# Reading a minibinder's interface with Dps

The target is the DNA protection during starvation protein (Dps) from Bacilli, a member of a family that shields bacterial DNA under stress. The site is a helical surface that mixes exposed hydrophobic side chains with charged ones.

Target sequence: MKTINSVDTKEFLNHQVANLNVFTVKIHQIHWYMRGHNFFTLHEKMDDLYSEFGEQMDEVAERLLAIGGSPFSTLKEFLENASVEEAPYTKPKTMDQLMEDLVGTLELLRDEYKQGIELTDKEGDDVTNDMLIAFKASIDKHIWMFKAFLGKAPLE

The starting binder has 85 residues and lays two helices against that surface.

Starting sequence: MKKKKSRKESKYERYLKELLEEVEEDMEEFLKEMGEILEELDEDSEEARELQERIEAAIDKYIDFYTDIERAIRKMERKRRRRAQ

Here is the predicted structure of the unmutated complex.
């Protein structure tokens, strides 16, 4: 399990603001370049993911403000502070390669949210704790769904 | 004037309950699609056997996931009840 070095809830939430911003760009890249016989179904699911993670980003930033923090708000800040990685689309990728990247990013977020849940539980921040539990559960559902629908068992 | 329109659940309790509905719908769709693929395969083929094993694994993971969400909802409900007392 990967461990982030967030000192407190403010630092953790701001890290997720950065992550979620880079992730929405990655969702668009996958959306634009995906091809295959499942195209229309997966294409619609990318729109849903983009909307959902945009909403998560807004709620995370608003929570950060509510507890006295200052959200990152520029592309440079997002890239410098995110664990989520990006790369230009310079050669064609298969649907499997695109989905592996998507699922891998979801798993990164899941693992970080798990650490945030532990952190906020220790600090007694029930509001942030409940938010992260809810958002992680949705991430878990997406991981299961993408693995199952793409012919990859959730165990793979 | 109306007071306490809803004392039953918080925003995130509702979020999780809606997520359970989505999970149920996704599992129903998954089973329907896998059943259709399975019917097109030779029932004695290696491909059919492998697909059945993947379906069973997906069902096991679904049950674990569903149970985890239910536990999270109950935990949030207990926290809310303690604050209301």
């Amino acid at each position: 399990m990967k461990t982030i070095n967030s000192v407190d809830t403010k630092e953790f939430l701001n890290h997720q603001v950065a992550n979620l911003n880079v992730f929405t760009v990655k969702i668009h890249q996958i959306h634009w370049y995906m091809r295959g016989h499942n195209f229309f179904t997966l294409h619609e699911k990318m729109d849903d993911l983009y909307s959902e993670f945009g909403e998560q980003m807004d709620e995370v930033a608003e929570r950060l403000l509510a507890i006295g923090g200052s959200p990152f708000s520029t592309l440079k800040e997002f890239l410098e502070n995110a664990s989520v990685e990006e790369a230009p689309y310079t050669k064609p990728k298969t649907m499997d390669q695109l989905m592996e990247d998507l699922v891998g990013t979801l798993e990164l977020l899941r693992d970080e949210y798990k650490q945030g849940i532990e952190l906020t539980d220790k600090e007694g921040d029930d509001v942030t704790n409940d938010m992260l539990i809810a958002f992680k559960a949705s991430i878990d559902k997406h991981i299961w769904m993408f693995k199952a629908f793409l012919g990859k068992a959730p165990l793979e | 004037m109306k007071k306490k329109k809803s004392r039953k659940e918080s925003k995130y309790e509702r979020y999780l309950k809606e997520l359970l509905e989505e999970v149920e719908e996704d599992m129903e769709e998954f089973l329907k699609e896998m059943g259709e693929i399975l019917e097109e395969l030779d029932e004695d083929s290696e491909e059919a056997r492998e697909l059945q094993e993947r379906i069973e694994a997906a069902i096991d993971k679904y049950i674990d996931f569903y149970t985890d969400i239910e536990r999270a909802i109950r935990k949030m409900e207990r926290k809310r009840r303690r604050r209301a007392q």

On the binder's first helix, Y12, Y15 and L16 gather around the target's A134, while F30 and E33 reach the target's F149. The second helix runs from R54, beside the target's G151, to K79 and R83, which pair with the target's D130 and D126. Both helices touch the target's W144.

All structures and effects on binding here come from modeling, and none has been tested by experiment. Each variant edits the baseline, meaning the best binder so far, and is compared with it.

## 1. L19→Q / E33→A / F65→H / M76→I

Predicted affinity is far lower, and the starting design remains the baseline. The model cannot place this variant reliably, so only the old contacts can guide us.

The binder's L19 and F65 both lie against the target's A137 and K141, and making both polar may weaken a shared hydrophobic patch. Alanine also shortens the side chain that met the target's F149, and isoleucine changes the shape offered to its D130 and I133. No single edit can be blamed.

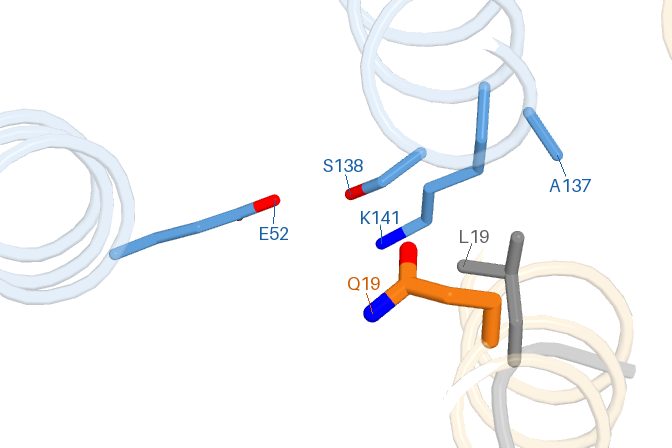
L19→Q overlaid on the baseline pose near the target's E52, A137, S138 and K141, with the old side chain gray, the new one orange and target residues blue. These views use one predicted model apiece and draw its polar contacts as dashes; the text goes by what most predictions agree on, which may be fewer bonds.

## 2. Y15→R / F30→Y / E33→Q / K61→A

This variant is far inferior by the score and is set aside. The binder adopts a different pose, in which none of the edited positions holds a stable contact.

In the baseline, the binder's Y15 hydrogen-bonds to the target's E52 and rests its ring on A134, F135 and S138. Arginine could in principle pair with E52, but it lacks that broad ring. The binder's F30 and E33 also met the target's F149, and K61 met W144, so there are several possible causes.

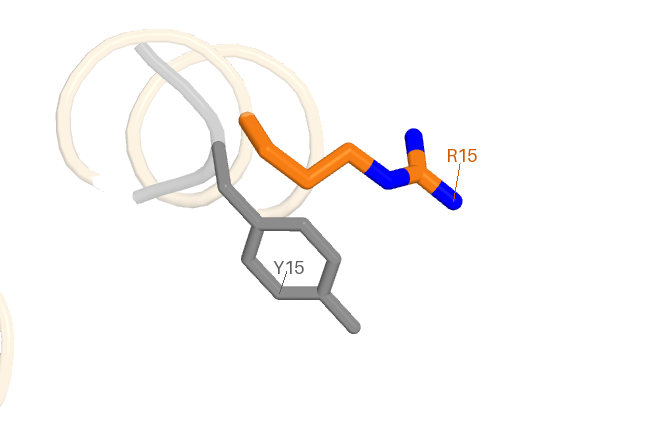
Y15→R, with the baseline binder overlaid on the variant's pose.

## 3. Y15→R / K79→R

The pair is predicted to destabilize the complex severely, so the baseline stands. The pose shifts and neither arginine finds a lasting partner. The binder's F30 also leaves the target's F149, and its R83 loses the salt bridge to D126.

Lysine to arginine preserves the charge that faced the target's D130, which makes the more drastic change at position 15 the likelier culprit.

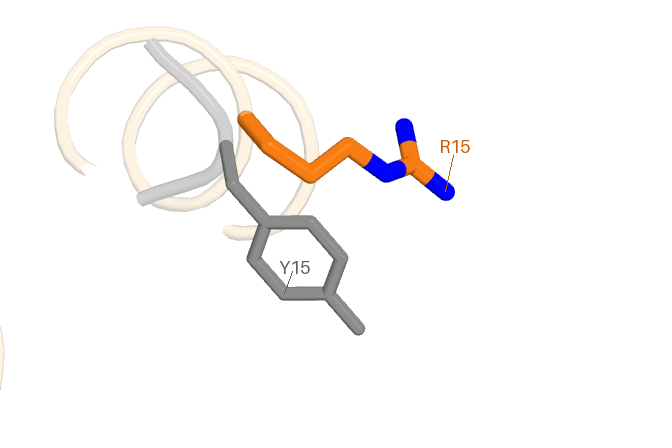
Y15→R, shown with the earlier binder superimposed on this variant's pose.

## 4. Y15→R / V23→L

Predicted affinity is much lower, and neither edit is kept. No dependable pose emerges. Leucine only modestly enlarges the binder's V23, which sits against the target's K141, so suspicion again falls on the loss of tyrosine 15.

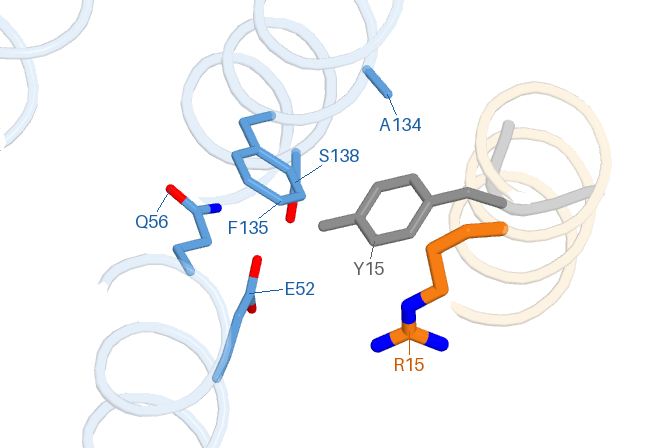
Y15→R placed on the baseline pose, near the target's E52, Q56, A134, F135 and S138.

## 5. S10→T / V23→L / F30→Y / K79→R

Predicted affinity is higher, and all four edits enter the baseline.

The binder's L23 keeps valine's contact with the target's K141 and also reaches W144. Where K79 paired only with the target's D130, R79 forms salt bridges with D121, D126 and D130 and a hydrogen bond to N129. Arginine's wide, charged head is well suited to such an acidic cluster.

The binder's Y30 covers the target's A148 and F149 as phenylalanine did, and loop position 10 stays out of contact. Its E22 trades a salt bridge to the target's K141 for packing. Positions 23 and 79 offer plausible explanations for the gain, though neither is isolated. Their success here also points further toward Y15→R as the problem in variants 3 and 4.

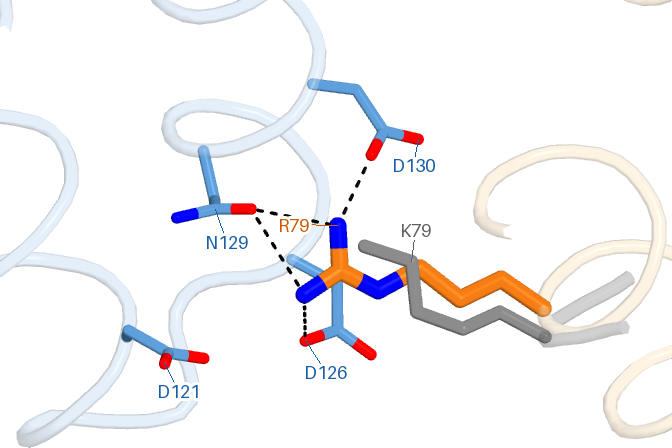
K79→R with the target's D121, D126, N129 and D130.

## 6. F65→L / M76→L

These edits are predicted to stabilize the complex, and both are carried forward.

On the second helix, L65 gives up phenylalanine's contact with the target's A137, retains D140 and K141, and gains W144. L76 meets the target's D130 and I133 just as methionine did. Nearby, the binder's K75 now leans on the target's I133, and R79 hydrogen-bonds to the backbone of D126.

Leucine is hydrophobic and favors helices, and the smaller side chain at 65 may let this helix settle more snugly. The two edits' shares cannot be separated.

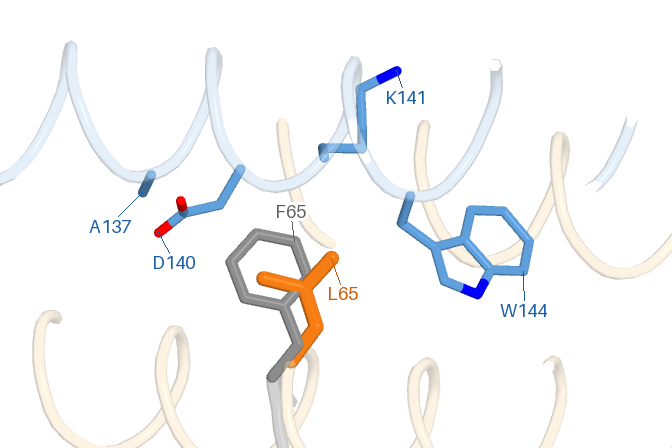
F65→L among the target's A137, D140, K141 and W144.

## 7. E29→Q / L51→V

Predicted affinity is essentially unchanged, and the baseline stays. The binder's E29 hydrogen-bonds to the target's T41 and touches F149, whereas neutral glutamine holds neither contact. Position 51 is off the interface with either side chain. The contacts of E29 therefore seem to contribute little.

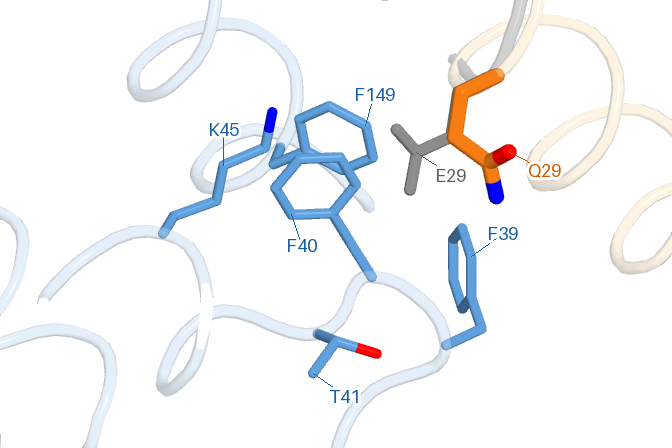
E29→Q near the target's F39, F40, T41, K45 and F149.

## 8. Y12→A / Y15→R

By the score, this variant is far inferior, and it is dropped. The binder takes another pose, with both new side chains disengaged.

Its Y12 had hydrogen-bonded to the target's E59 and covered D130, M131, A134 and F135, adjoining the patch under Y15. Removing both rings probably leaves this end of the helix with little grip. Since every earlier Y15→R variant also fared badly, we learn little about Y12 itself.

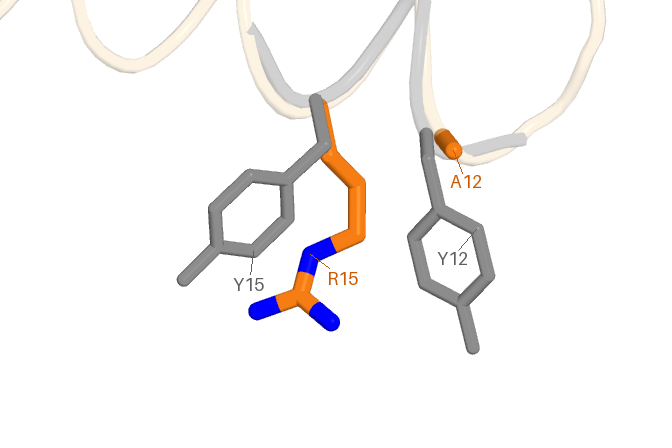
Y12→A / Y15→R, with the baseline binder laid over the variant's pose.

## 9. Y15→R / E33→Q

A large destabilization is predicted, leaving the baseline in place. The model finds no trustworthy binding arrangement.

Glutamine removes the charge with which the binder's E33 pairs with the target's K152. The recurring feature, however, is arginine at 15. It is never tested alone, but its poor showing with such different companions suggests that the target's A134 and F135 need the tyrosine's cover.

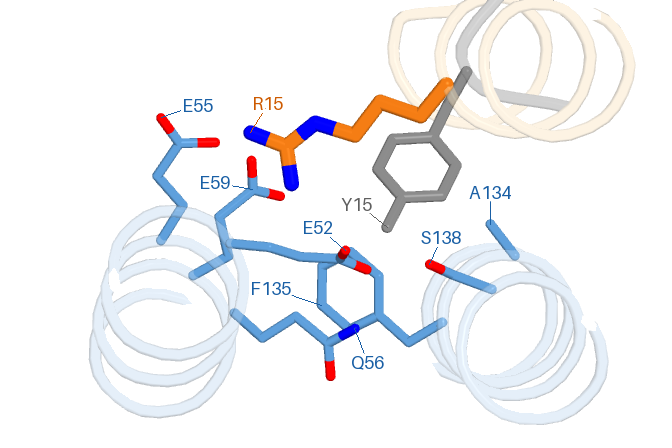
Y15→R overlaid on the baseline pose, with the target's E52, E55, Q56, E59, A134, F135 and S138.

## 10. Y12→Q / L23→E / Y30→A / M34→G

Predicted affinity is drastically lower, and the variant is discarded. Its pose is too uncertain to interpret.

The edits strip packing along the first helix: Y12 from the target's M131 and F135, L23 from K141 and W144, Y30 from A148 and F149, and M34 from K152. Glutamate also puts a charge in a hydrophobic contact, and glycine tends to loosen helices. Any combination of these could be responsible.

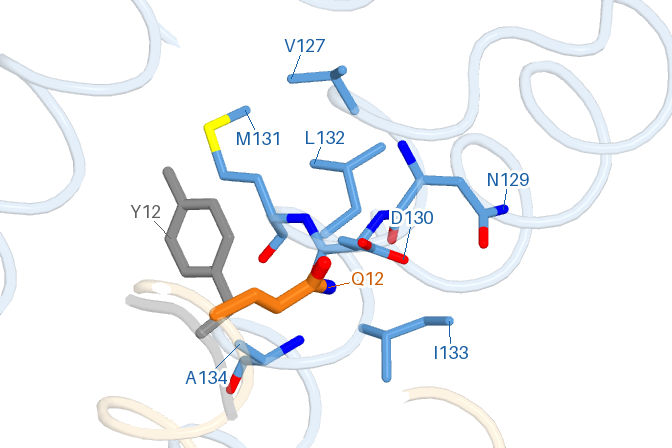
Y12→Q on the baseline pose, beside the target's V127 and its stretch from N129 to A134.

## 11. Y12→S / D26→L / M34→Q / R81→K

The score puts this variant about level with the baseline, which is retained.

The binder's S12 touches only the target's D130, losing the E59 hydrogen bond and most of the ring's packing. L26 gives up aspartate's salt bridges to the target's K45 and K141 but lies against K141 and M145. Q34 lets go of the target's K152, and position 81 has no partner before or after.

Elsewhere, the binder's E22 switches from packing to a salt bridge with the target's K141, while L23 loses K141 and L65 loses W144. The contacts do not explain why so many losses cost so little. Y12 is evidently replaceable here, although other edits may compensate.

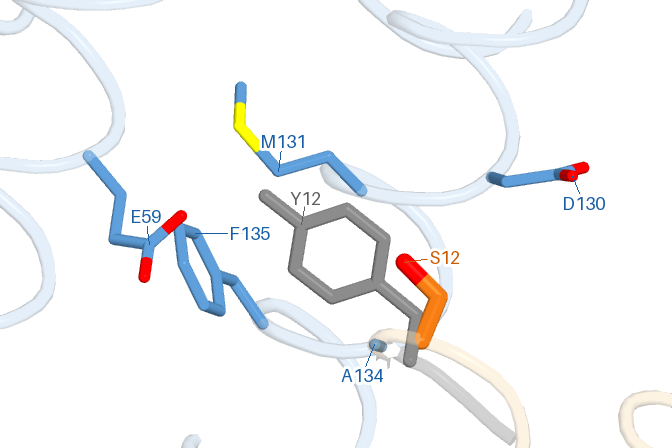
Y12→S with the target's E59, D130, M131, A134 and F135.

## 12. L19→Q / L51→V

No appreciable change in stability is predicted, so neither edit is adopted.

The binder's Q19 exchanges leucine's packing against the target's A137 and K141 for hydrogen bonds to S138 and K141, while staying close against S138. Its I69 picks up A137, and E22 replaces D26 as the salt-bridge partner of K141. Position 51 remains uninvolved.

This partly polar spot apparently accepts either chemistry. L19→Q alone may therefore not explain variant 1, although the baseline was different then.

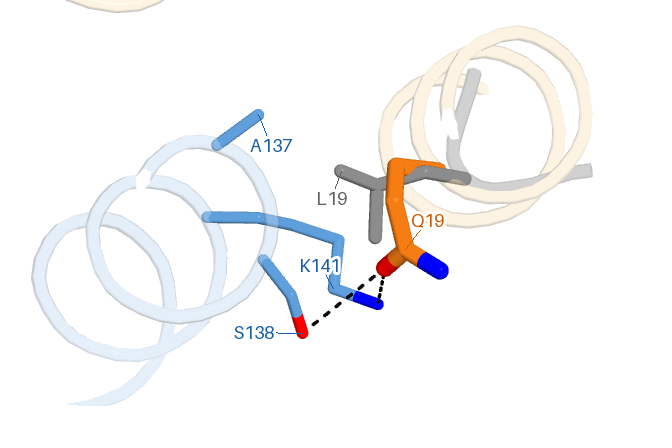
L19→Q beside the target's A137, S138 and K141.

## 13. E33→D / R79→H

Predicted affinity holds roughly steady, and the baseline is unchanged.

The shorter D33 only grazes the target's F149 and loses the salt bridge to K152. The binder's H79 gives up arginine's salt bridges but nestles against the target's D126, N129 and D130, hydrogen-bonding to D130. Its neighbor R83 gains a salt bridge to D130, which may offset the lost charge.

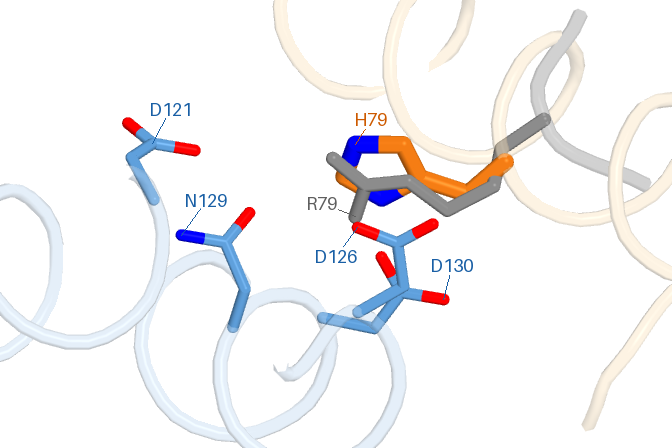
R79→H near the target's D121, D126, N129 and D130.

## 14. K11→H / R79→K

This variant is neither superior nor inferior by the score, and it is not taken forward.

The binder's H11 just brushes the target's E59, where lysine made a salt bridge. K79 still touches the target's D126, hydrogen-bonds to N129 and pairs with D130, but loses the salt bridge and backbone hydrogen bond to D126. This tolerance cautions against crediting arginine alone for the gain in variant 5.

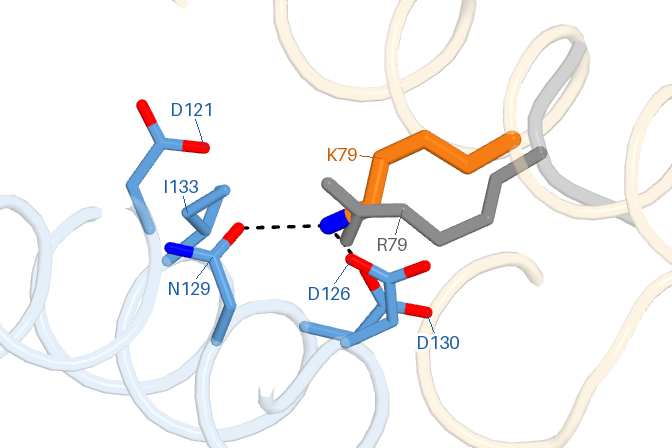
R79→K with the target's D121, D126, N129, D130 and I133.

## 15. Y30→W / Y62→L

The combination is predicted to destabilize the complex, and the baseline is kept.

The binder's W30 retains the target's A148 but trades F149 for W144. L62 still meets the target's W144, now without an aromatic ring, and E22 no longer rests on K141. The bulkier ring at 30 may fit poorly, leucine may cover W144 less well, or both.

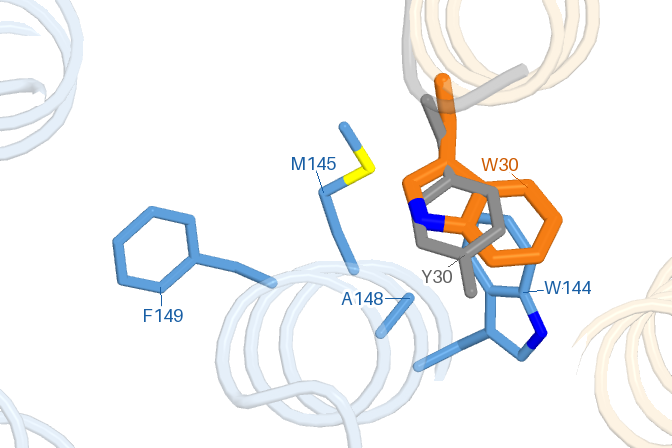
Y30→W among the target's W144, M145, A148 and F149.

## What the predictions favor at this site

The best design overall is variant 6, which carries S10→T / V23→L / F30→Y / F65→L / M76→L / K79→R. Its interface is modeled with confidence, and its predicted affinity is higher than the starting design's.

Final sequence: MKKKKSRKETKYERYLKELLEELEEDMEEYLKEMGEILEELDEDSEEARELQERIEAAIDKYIDLYTDIERAIRKLERRRRRRAQ

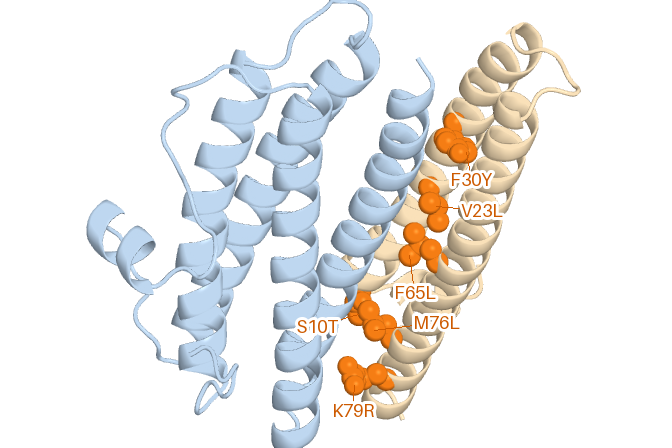
The final complex, with the target pale blue, the binder pale orange and side chains that differ from the start as orange spheres.

The predictions favor keeping tyrosine at binder position 15, where its ring covers the target's A134 and F135 and its hydroxyl reaches E52. Around the target's W144, they favor hydrophobic packing from the binder's L23, M27, Y62 and L65. Tyrosine or phenylalanine at 30 suits the target's A148 and F149, and leucine at 76 suits its I133.

The target's acidic patch around D126 and D130 takes a basic or hydrogen-bonding side chain at binder position 79, with arginine, lysine and histidine all accommodated. Binder positions 11, 12, 19, 26, 29, 33 and 34 tolerate change in the combinations tried, so a visible contact is not necessarily an essential one.

The modeled results argue against arginine at 15, against combining tryptophan at 30 with leucine at 62, and against replacing several hydrophobic contacts at once with small or polar residues.